# Side-chain swaps in an antibody Fv against a bacterial DUF302 domain-containing protein

Target, the DUF302 domain-containing protein: MKQMMLQEKYPVFVLELGKNETSCKTVDDIAAKLKEKIAADKRVAWIAEFDHYAHTQKLGGEIAPEIKAAKNLVFCFGLALPNPNVLAVRPRSIGIADCGEKFVINFMEAPMKPANEAMESWAKALKDLG

Starting Fv: VH: QITLKESGPTLVKPTQTLTLTCTFSGFSLSTSLIIASWIRQPPGKALEWLASIISTDKKYNNPSLKSRLTVTKDTSKNQVVLTMTNMDPVDTATYYCARIDPESTLYFPFDIWGQGTLVTVSS VL: DIQMTQSPSSLSTSVGDRVTITCRASQDILSFLAWYQQKPGKAPKLLIYAADTLESGVASRFSGSGSGTDFTFTISSLQPEDVATYFCQQGHSYPDTFGQGTKLEIK

Predicted structure:
């Protein structure tokens, strides 16, 4: 994955995945594969899937023309709430967008190194063709 | 000082069910959430992970032994219990309990081990 | 299942020597690798986790490195009390799996 600064402030991990590089054909295919990875991971728990495209349409908001579908997968690292401040960095989300010829998969850098390693590993596994 | 101690029978006949108890000292299972695990070591061989338990609804068994293993956590007794059915001579090993502190790190190493108990399976 | 292949199986060397042990995972385990020391008749002791992070209270002569599939454990200057079996463990995916160990002896 590529690391970059969103709005020159927010460190994010981005995968631009050509549709010819993956067996996945839809955002739902990607969501299903990532959900499987999350379910198998001992350090994380699944929470929810959020249809960001439908959400934006319901608000009457504009959607960039290149975005054909978009979802956020929501999940949490850690098994306890050790103090209130962890709520600022939990839960985590992976974004998925269908941009026509490619998918864009991204997440904001977490303060926990093993969380970033896991999320990056799940995203990289989506590139399963040439 | 946190310690784990395995207890149970040291000799079991083939086909019998083994029950081992791990007792935590210096640490309370009722006030802290940890992952408790069972790991065995046959004489002269590698360690083999058997099972881990976080809570009643969050347990993991080694797939090669899945139907034979039951693990439970009794926080009021500060104990974790392993039950293993249909014992066979190949199951002769030293059985360890070990813990992972998931709030210490998400890398989940086994940071504290019991002394182990040798279980021999023979007629 | 992720197989852990450890090398060498045994090693005999002198006090003060540098010791190197390797561990290879059958698939990418990122940095989810721990090293343990086990003395005869004793439980394993955690030395290193996260491939390179020294456990609290462990001597600084022990170190680890690597990521992905290839990992190295090093004792910078062997001491008499370091005679033991050393093994790696992957914690990336269930089932957790262990290397078969390296028996370290002093000449």
């Amino acid at each position: 994955m590529k690391q970059m600064m969103l709005q020159e402030k927010y460190p994010v991990f981005v995968l631009e995945l050509g549709k010819n590089e993956t067996s996945c054909k839809t955002v739902d295919d990607i969501a299903a594969k990532l959900k499987e990875k999350i379910a198998a991971d001992k350090r994380v728990a699944w929470i929810a899937e959020f249809d960001h495209y439908a959400h934006t349409q319901k608000l009457g908001g504009e959607i960039a023309p290149e975005i054909k579908a978009a979802k956020n997968l929501v999940f949490c690292f850690g098994l306890a709430l050790p103090n209130p401040n962890v709520l600022a960095v939990r839960p985590r989300s992976i974004g998925i967008a269908d941009c026509g010829e490619k998918f864009v998969i991204n997440f904001m850098e977490a303060p926990m190194k093993p969380a970033n390693e896991a999320m990056e590993s799940w995203a990289k596994a989506l590139k399963d063709l040439g | 000082q946190i310690t784990l101690k395995e207890s149970g029978p040291t000799l079991v006949k083939p086909t019998q069910t083994l029950t081992l108890t791990c007792t935590f000292s210096g640490f309370s299972l009722s006030t802290s959430l940890i992952i408790a695990s069972w790991i065995r070591q046959p004489p002269g061989k590698a360690l083999e992970w058997l099972a881990s338990i976080i809570s009643t609804d969050k347990k993991y068994n080694n797939p090669s032994l899945k139907s034979r293993l039951t693990v439970t956590k009794d926080t009021s007794k500060n104990q974790v219990v392993l039950t293993m059915t249909n014992m066979d001579p190949v199951d002769t090993a030293t059985y360890y309990c070990a813990r992972i502190d998931p709030e210490s790190t998400l890398y989940f190493p086994f940071d504290i081990w019991g002394q182990g108990t040798l279980v021999t399976v023979s007629s | 299942d992720i197989q852990m292949t450890q090398s060498p199986s045994s090693l005999s060397t002198s006090v003060g020597d540098r010791v190197t042990i390797t561990c290879r995972a059958s698939q990418d385990i990122l940095s989810f690798l721990a090293w343990y020391q086990q003395k005869p008749g004793k439980a394993p002791k955690l030395l290193i986790y996260a491939a390179d992070t020294l456990e609290s209270g462990v001597a600084s002569r022990f170190s680890g490195s690597g990521s992905g599939t290839d990992f190295t454990f090093t004792i910078s200057s062997l001491q008499p009390e370091d005679v033991a079996t050393y093994f790696c463990q992957q914690g990336h995916s269930y089932p957790d799996t262990f290397g078969q160990g390296t028996k370290l002896e002093i000449k």

The site comprised a charged stretch (Ala40, Asp41, Lys42, Arg43), a hydrophobic strand and loop around Phe77 and Leu79, and a mostly helical segment from Met112 to Ser121. Binder residues are marked HC (heavy chain) or LC (light chain) and numbered sequentially along each chain; unmarked residues belong to the target. All structures were predicted, and each effect reflects a model's assessment of the interface, not a measurement.

## HC p.Glu103Trp/p.Tyr107Ile

In silico, this CDR-H3 mutant greatly underperformed the starting design. HC Glu103 had hydrogen-bonded to the backbone of Leu79 and Ala80, while HC Tyr107 had rested against Pro114 and bonded to Glu117. Isoleucine cannot form that side-chain bond, but the mutant could not be placed reliably, leaving its contacts unknown.

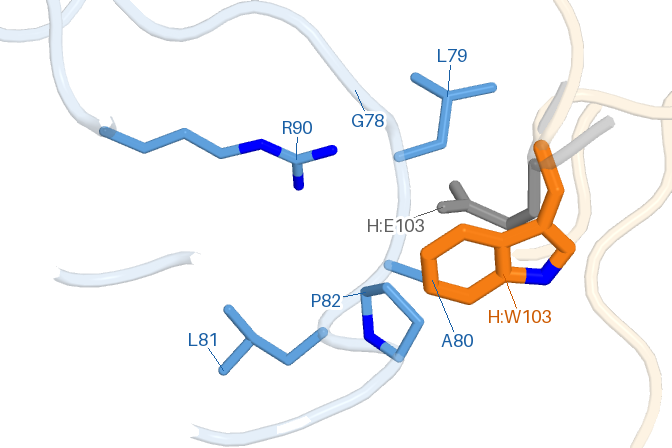
HC p.Glu103Trp overlaid on the earlier pose near Leu79, Ala80 and Pro82, with the old side chain gray, the new one orange and target residues blue. The close-ups each come from a single predicted structure, whose polar contacts are dashed; the description keeps to bonds found in a majority of the models.

## HC p.Tyr107Thr/p.Phe108Asn

These swaps were computed to be highly unfavorable relative to the start. The two rings had covered Pro114 and Glu117, and Lys42 and Arg43, respectively. Small polar replacements probably could not supply that packing, although no dependable pose emerged.

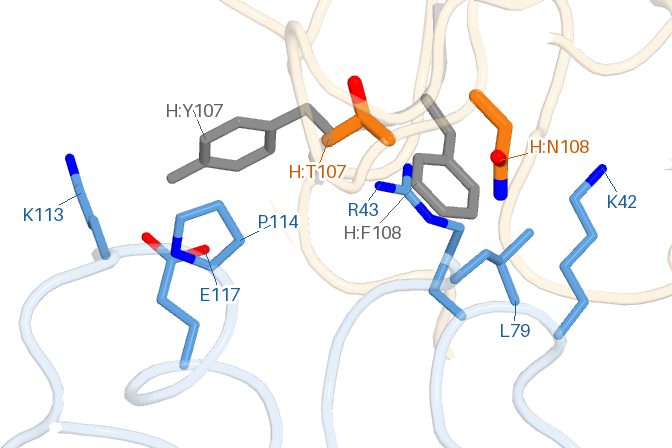
HC p.Tyr107Thr/p.Phe108Asn beside Lys42, Arg43, Pro114 and Glu117.

## HC p.Ser104Asn/LC p.Phe32Tyr

This pair was predicted to boost binding and was carried forward. HC residue 104 made no consistent contact in either form. In CDR-L1, LC Tyr32 kept only Arg43 of the phenylalanine's partners, losing Pro114 and Glu117; HC Tyr107 also stopped packing against Glu117. Meanwhile, HC Phe108 reached Leu79, LC Leu30 reached Ala118, and LC Asp28 hydrogen-bonded to Ser121. The benefit may therefore have been indirect, and neither swap could be credited alone.

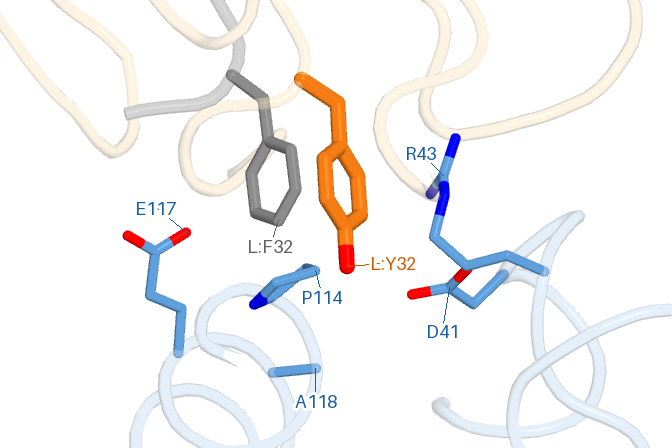
LC p.Phe32Tyr among Arg43, Pro114 and Glu117.

## HC p.Leu33Phe/LC p.Gly91Asp

The mutant outperformed the best design so far in silico, and both swaps were retained. In CDR-H1, HC Phe33 extended the leucine's hydrophobic contact with Leu79 to Ala80. In CDR-L3, LC Asp91 preserved a backbone hydrogen bond to Arg43 and added a salt bridge, while the LC His92 backbone also bonded to that arginine. Together these gains plausibly outweighed the packing lost by HC Pro102 and HC Glu103.

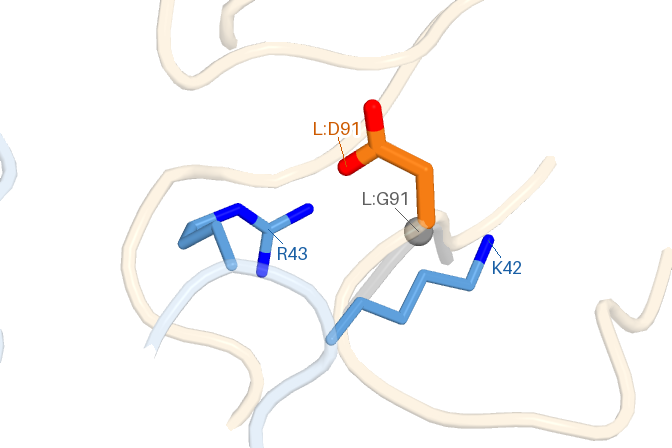
LC p.Gly91Asp next to Lys42 and Arg43.

## HC p.Leu106Phe/LC p.Tyr32Phe

Binding was predicted to diminish sharply from that of the best design so far. HC Phe106 kept the leucine's contacts with Arg43, Phe77, Met112 and Pro114 and added Ala115. LC Phe32 lacked the Pro114 contact that the tyrosine had by then acquired. Packing elsewhere against Asp41, Arg43 and Ala80 was also lost, suggesting that the swaps disturbed their surroundings.

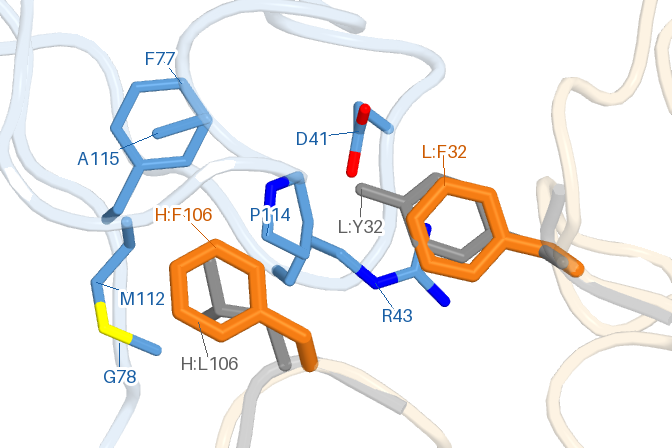
HC p.Leu106Phe/LC p.Tyr32Phe with Arg43, Phe77, Met112 and Pro114.

## HC p.Tyr107Glu/p.Phe108Trp

This combination was computed to be unfavorable. HC Trp108 matched the phenylalanine's contacts with Lys42, Arg43 and Leu79, and HC Pro102 regained Leu79. However, HC Glu107 only grazed Arg43 and Pro114; a flexible acid probably covered the proline less well than the tyrosine ring had.

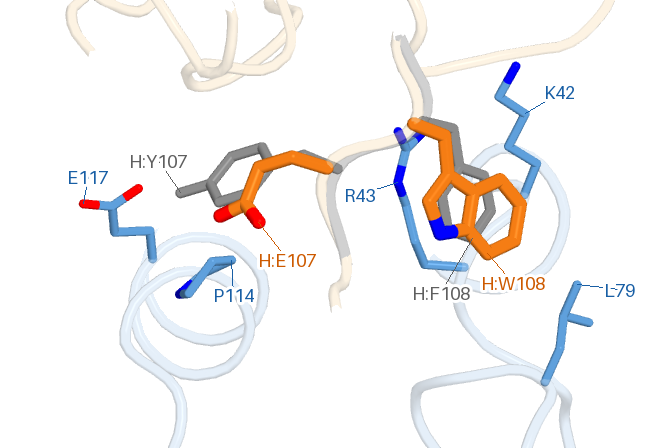
HC p.Tyr107Glu/p.Phe108Trp near Lys42, Arg43, Leu79 and Pro114.

## HC p.Glu103Met/LC p.His92Trp

The mutant underperformed by a wide margin in silico. HC Met103 packed against Ala80 and Pro82, which the glutamate had only skimmed. LC Trp92 reached Ala118 but gave up the histidine's Asp41 packing and backbone bond with Lys42. The LC Asp91 salt bridge and the Ser121 hydrogen bond also disappeared, so added hydrophobic contact apparently did not repay the polar losses.

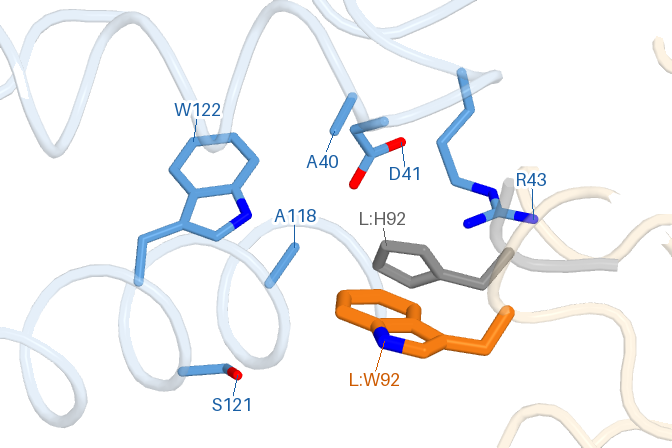
LC p.His92Trp amid Asp41, Arg43 and Ala118.

## HC p.Ile54Met/LC p.Ser93Asp

These swaps were predicted to diminish binding greatly. In CDR-H2, HC Met54 engaged Leu79 more fully than isoleucine had. LC Asp93, however, lost the serine's hydrogen bond to the Ala40 backbone and scarcely reached Lys42, while neighboring LC His92 released Asp41 and Lys42. An extra acid may have unsettled this close-fitting loop without forming a salt bridge.

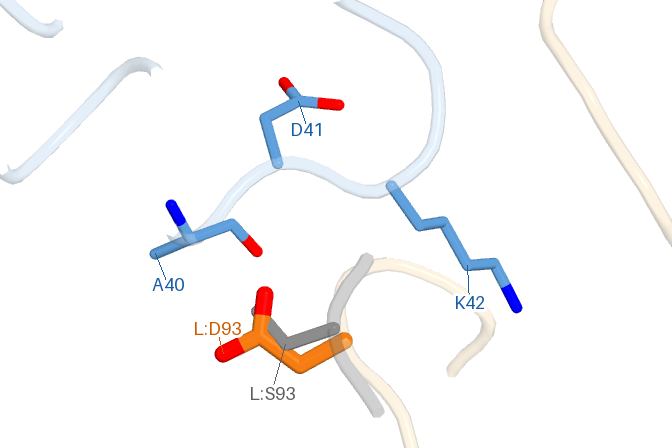
LC p.Ser93Asp alongside Ala40, Asp41 and Lys42.

## LC p.Tyr32Phe/p.Asp91Glu

This conservative pair was computed to be strongly unfavorable. LC Phe32 still contacted Arg43 and Pro114, and LC Glu91 kept the Arg43 salt bridge while adding a backbone bond to Lys42. Yet LC His92 lost Asp41 and Lys42, and LC Asp28 lost Ser121. The longer acid, the missing hydroxyl or both may have displaced these neighbors.

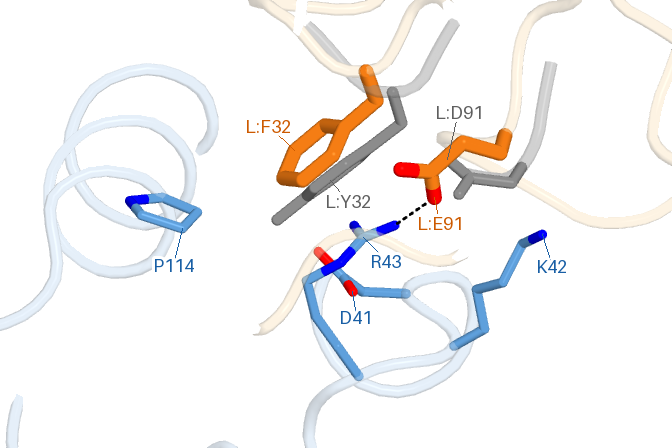
LC p.Tyr32Phe/p.Asp91Glu with Asp41, Lys42, Arg43 and Pro114.

## LC p.Ser31Tyr/p.Tyr32Glu

In silico, this mutant underperformed the best design so far. LC Tyr31 lay against Glu117, which the serine had hardly reached. LC Glu32 exchanged Pro114 packing for a salt bridge to Arg43 but sat near the like-charged Asp41. LC Asp91 lost both its bonds to Arg43, suggesting that the two binder acids competed.

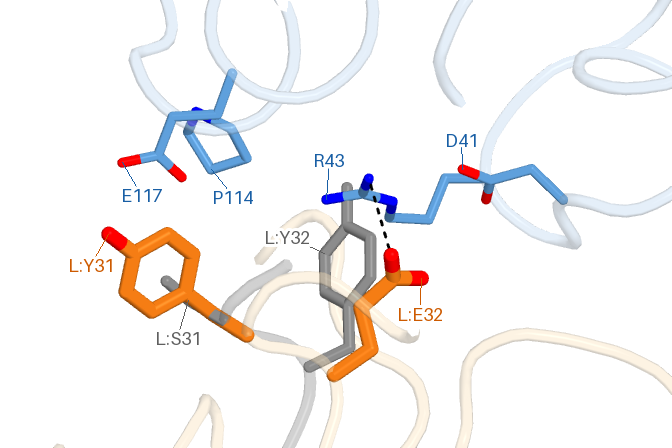
LC p.Ser31Tyr/p.Tyr32Glu near Asp41, Arg43 and Glu117.

## HC p.Leu106Phe/LC p.Tyr94Asn

Predicted binding diminished steeply with this pair. HC Phe106 again added Ala115, whereas LC Asn94 touched Ala40 instead of lying against Lys42 as the tyrosine had. The pose shifted, and CDR-L1 lost contacts with Pro114, Ala118 and Ser121. Either swap could have caused the movement.

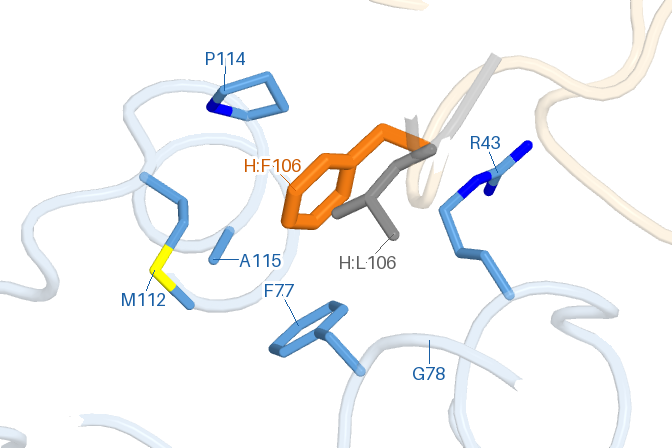
HC p.Leu106Phe among Phe77, Met112, Pro114 and Ala115.

## HC p.Tyr107Leu/LC p.Tyr32Thr

Replacing both tyrosines was computed to be very unfavorable. Each ring had packed against Pro114, but HC Leu107 found no lasting partner and LC Thr32 kept only Arg43. The LC His92 backbone bond to Arg43 also vanished. The smaller side chains probably lacked the reach to cover the proline.

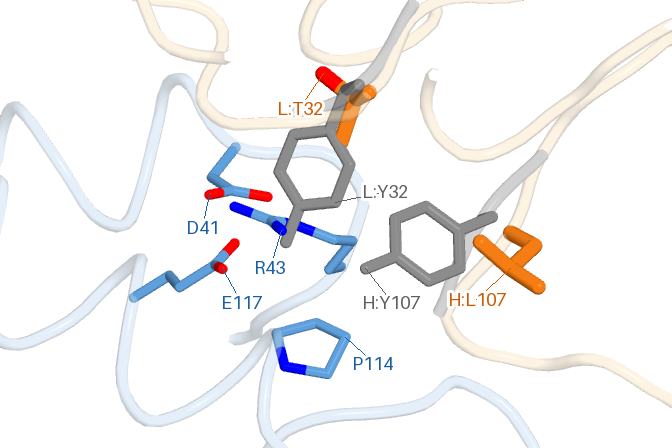
HC p.Tyr107Leu/LC p.Tyr32Thr beside Arg43 and Pro114.

## HC p.Leu106Phe/LC p.His92Tyr

This mutant underperformed in silico. LC Tyr92 reproduced the histidine's contacts with Asp41, Lys42 and Arg43, and HC Phe106 once more added Ala115. Elsewhere, HC Phe33 lost Ala80, LC Tyr32 lost Pro114 and LC Ser93 lost Ala40. Every mutant carrying HC Phe106 fell behind, suggesting excess bulk, although that swap was never tested alone.

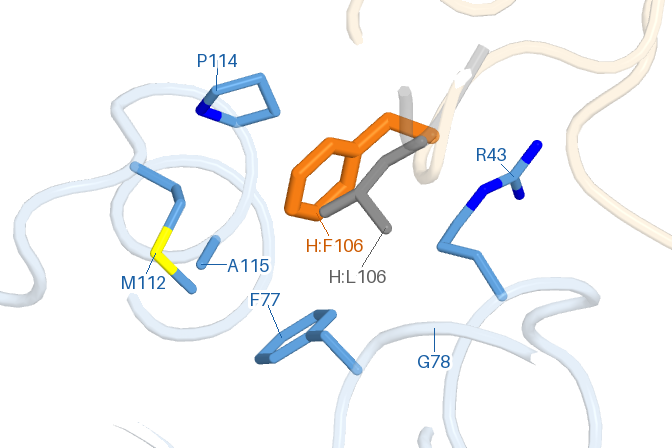
HC p.Leu106Phe with Arg43, Phe77, Met112 and Ala115.

## HC p.Phe108Asp/LC p.Tyr32Asn

The two swaps were predicted to diminish binding severely. HC Asp108 touched Arg43 without forming a salt bridge and no longer reached Lys42 or Leu79. LC Asn32 left Arg43 and Pro114, merely brushing Asp41. HC Leu106 and LC His92 each lost an Arg43 contact too, consistent with the rings having helped to position that arginine.

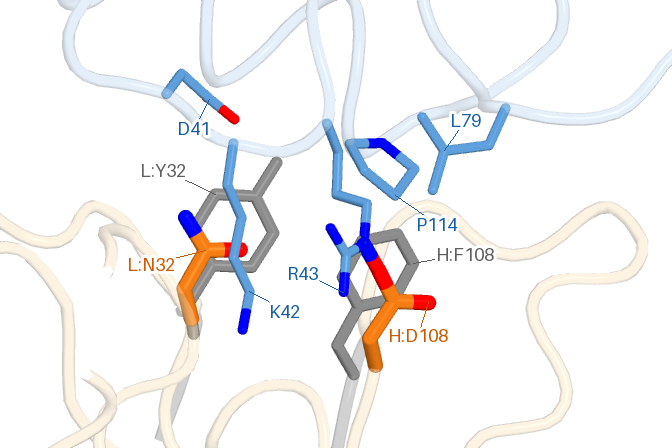
HC p.Phe108Asp/LC p.Tyr32Asn around Lys42, Arg43, Leu79 and Pro114.

## LC p.Ser31Asp/p.Tyr32Asn

The computed effect of this pair was unfavorable. Unlike the serine, LC Asp31 formed a salt bridge with Arg43, but it lay near the like-charged Glu117. LC Asn32 hydrogen-bonded to Arg43 and gave up Pro114. HC Tyr107 also lost Pro114, and HC Leu106 lost its backbone bond to Arg43, so the new polar contacts seemingly came at the expense of existing ones.

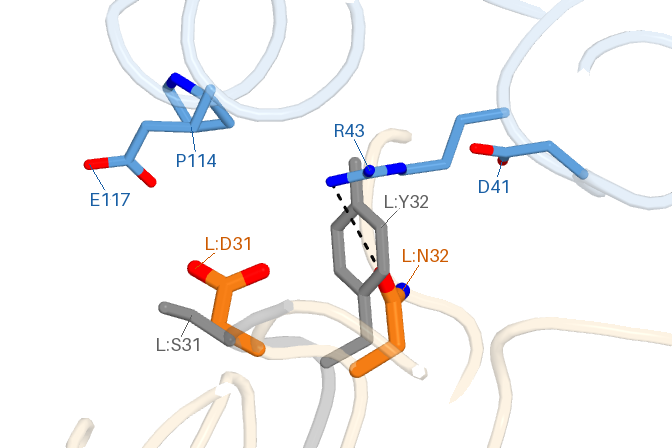
LC p.Ser31Asp/p.Tyr32Asn near Arg43, Pro114 and Glu117.

## HC p.Leu33Phe/p.Ser104Asn with LC p.Phe32Tyr/p.Gly91Asp

The best design overall carried these four swaps and far outperformed the starting Fv in silico. Its interface was predicted with moderate confidence.

Final Fv: VH: QITLKESGPTLVKPTQTLTLTCTFSGFSLSTSFIIASWIRQPPGKALEWLASIISTDKKYNNPSLKSRLTVTKDTSKNQVVLTMTNMDPVDTATYYCARIDPENTLYFPFDIWGQGTLVTVSS VL: DIQMTQSPSSLSTSVGDRVTITCRASQDILSYLAWYQQKPGKAPKLLIYAADTLESGVASRFSGSGSGTDFTFTISSLQPEDVATYFCQQDHSYPDTFGQGTKLEIK

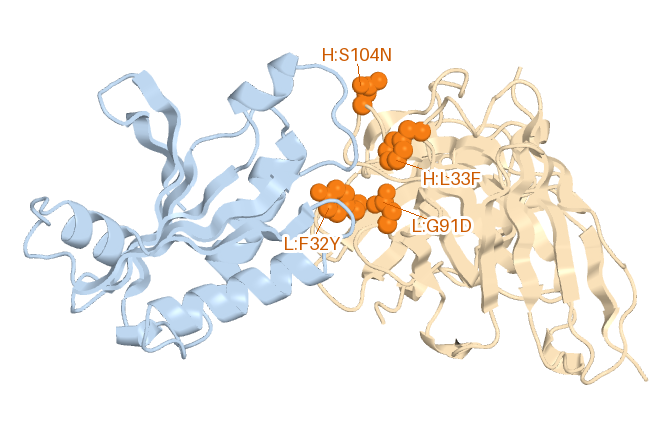
The whole final complex, with the target pale blue, the binder pale orange and the swapped side chains as orange spheres.

## What the predictions favored

The predictions favored a binder built around Arg43, with a short acid at LC 91, backbone hydrogen bonds from LC 91, LC 92 and HC 106, and aromatic packing from LC Tyr32 and HC Phe108. Nearby, LC Tyr94 and LC Asp96 met Lys42 with a ring and a salt bridge, while LC His92 and the small, neutral LC Ser93 followed Ala40 to Lys42. The nonpolar surfaces suited leucine at HC 106 against Phe77 and Met112, phenylalanine at HC 33 over Leu79 and Ala80, and tyrosines at HC 107 and LC 32 against Pro114. LC Leu30 and LC Asp28 held the helix at Ala118 and Ser121.

The predictions disfavored replacing the central rings with smaller or charged residues, enlarging HC 106 or LC 91, and adding acids near Asp41 or Glu117. Because every mutant carried two swaps, these positional preferences remained inferences. Across the series, new contacts did not compensate for disrupting the network around Lys42 and Arg43.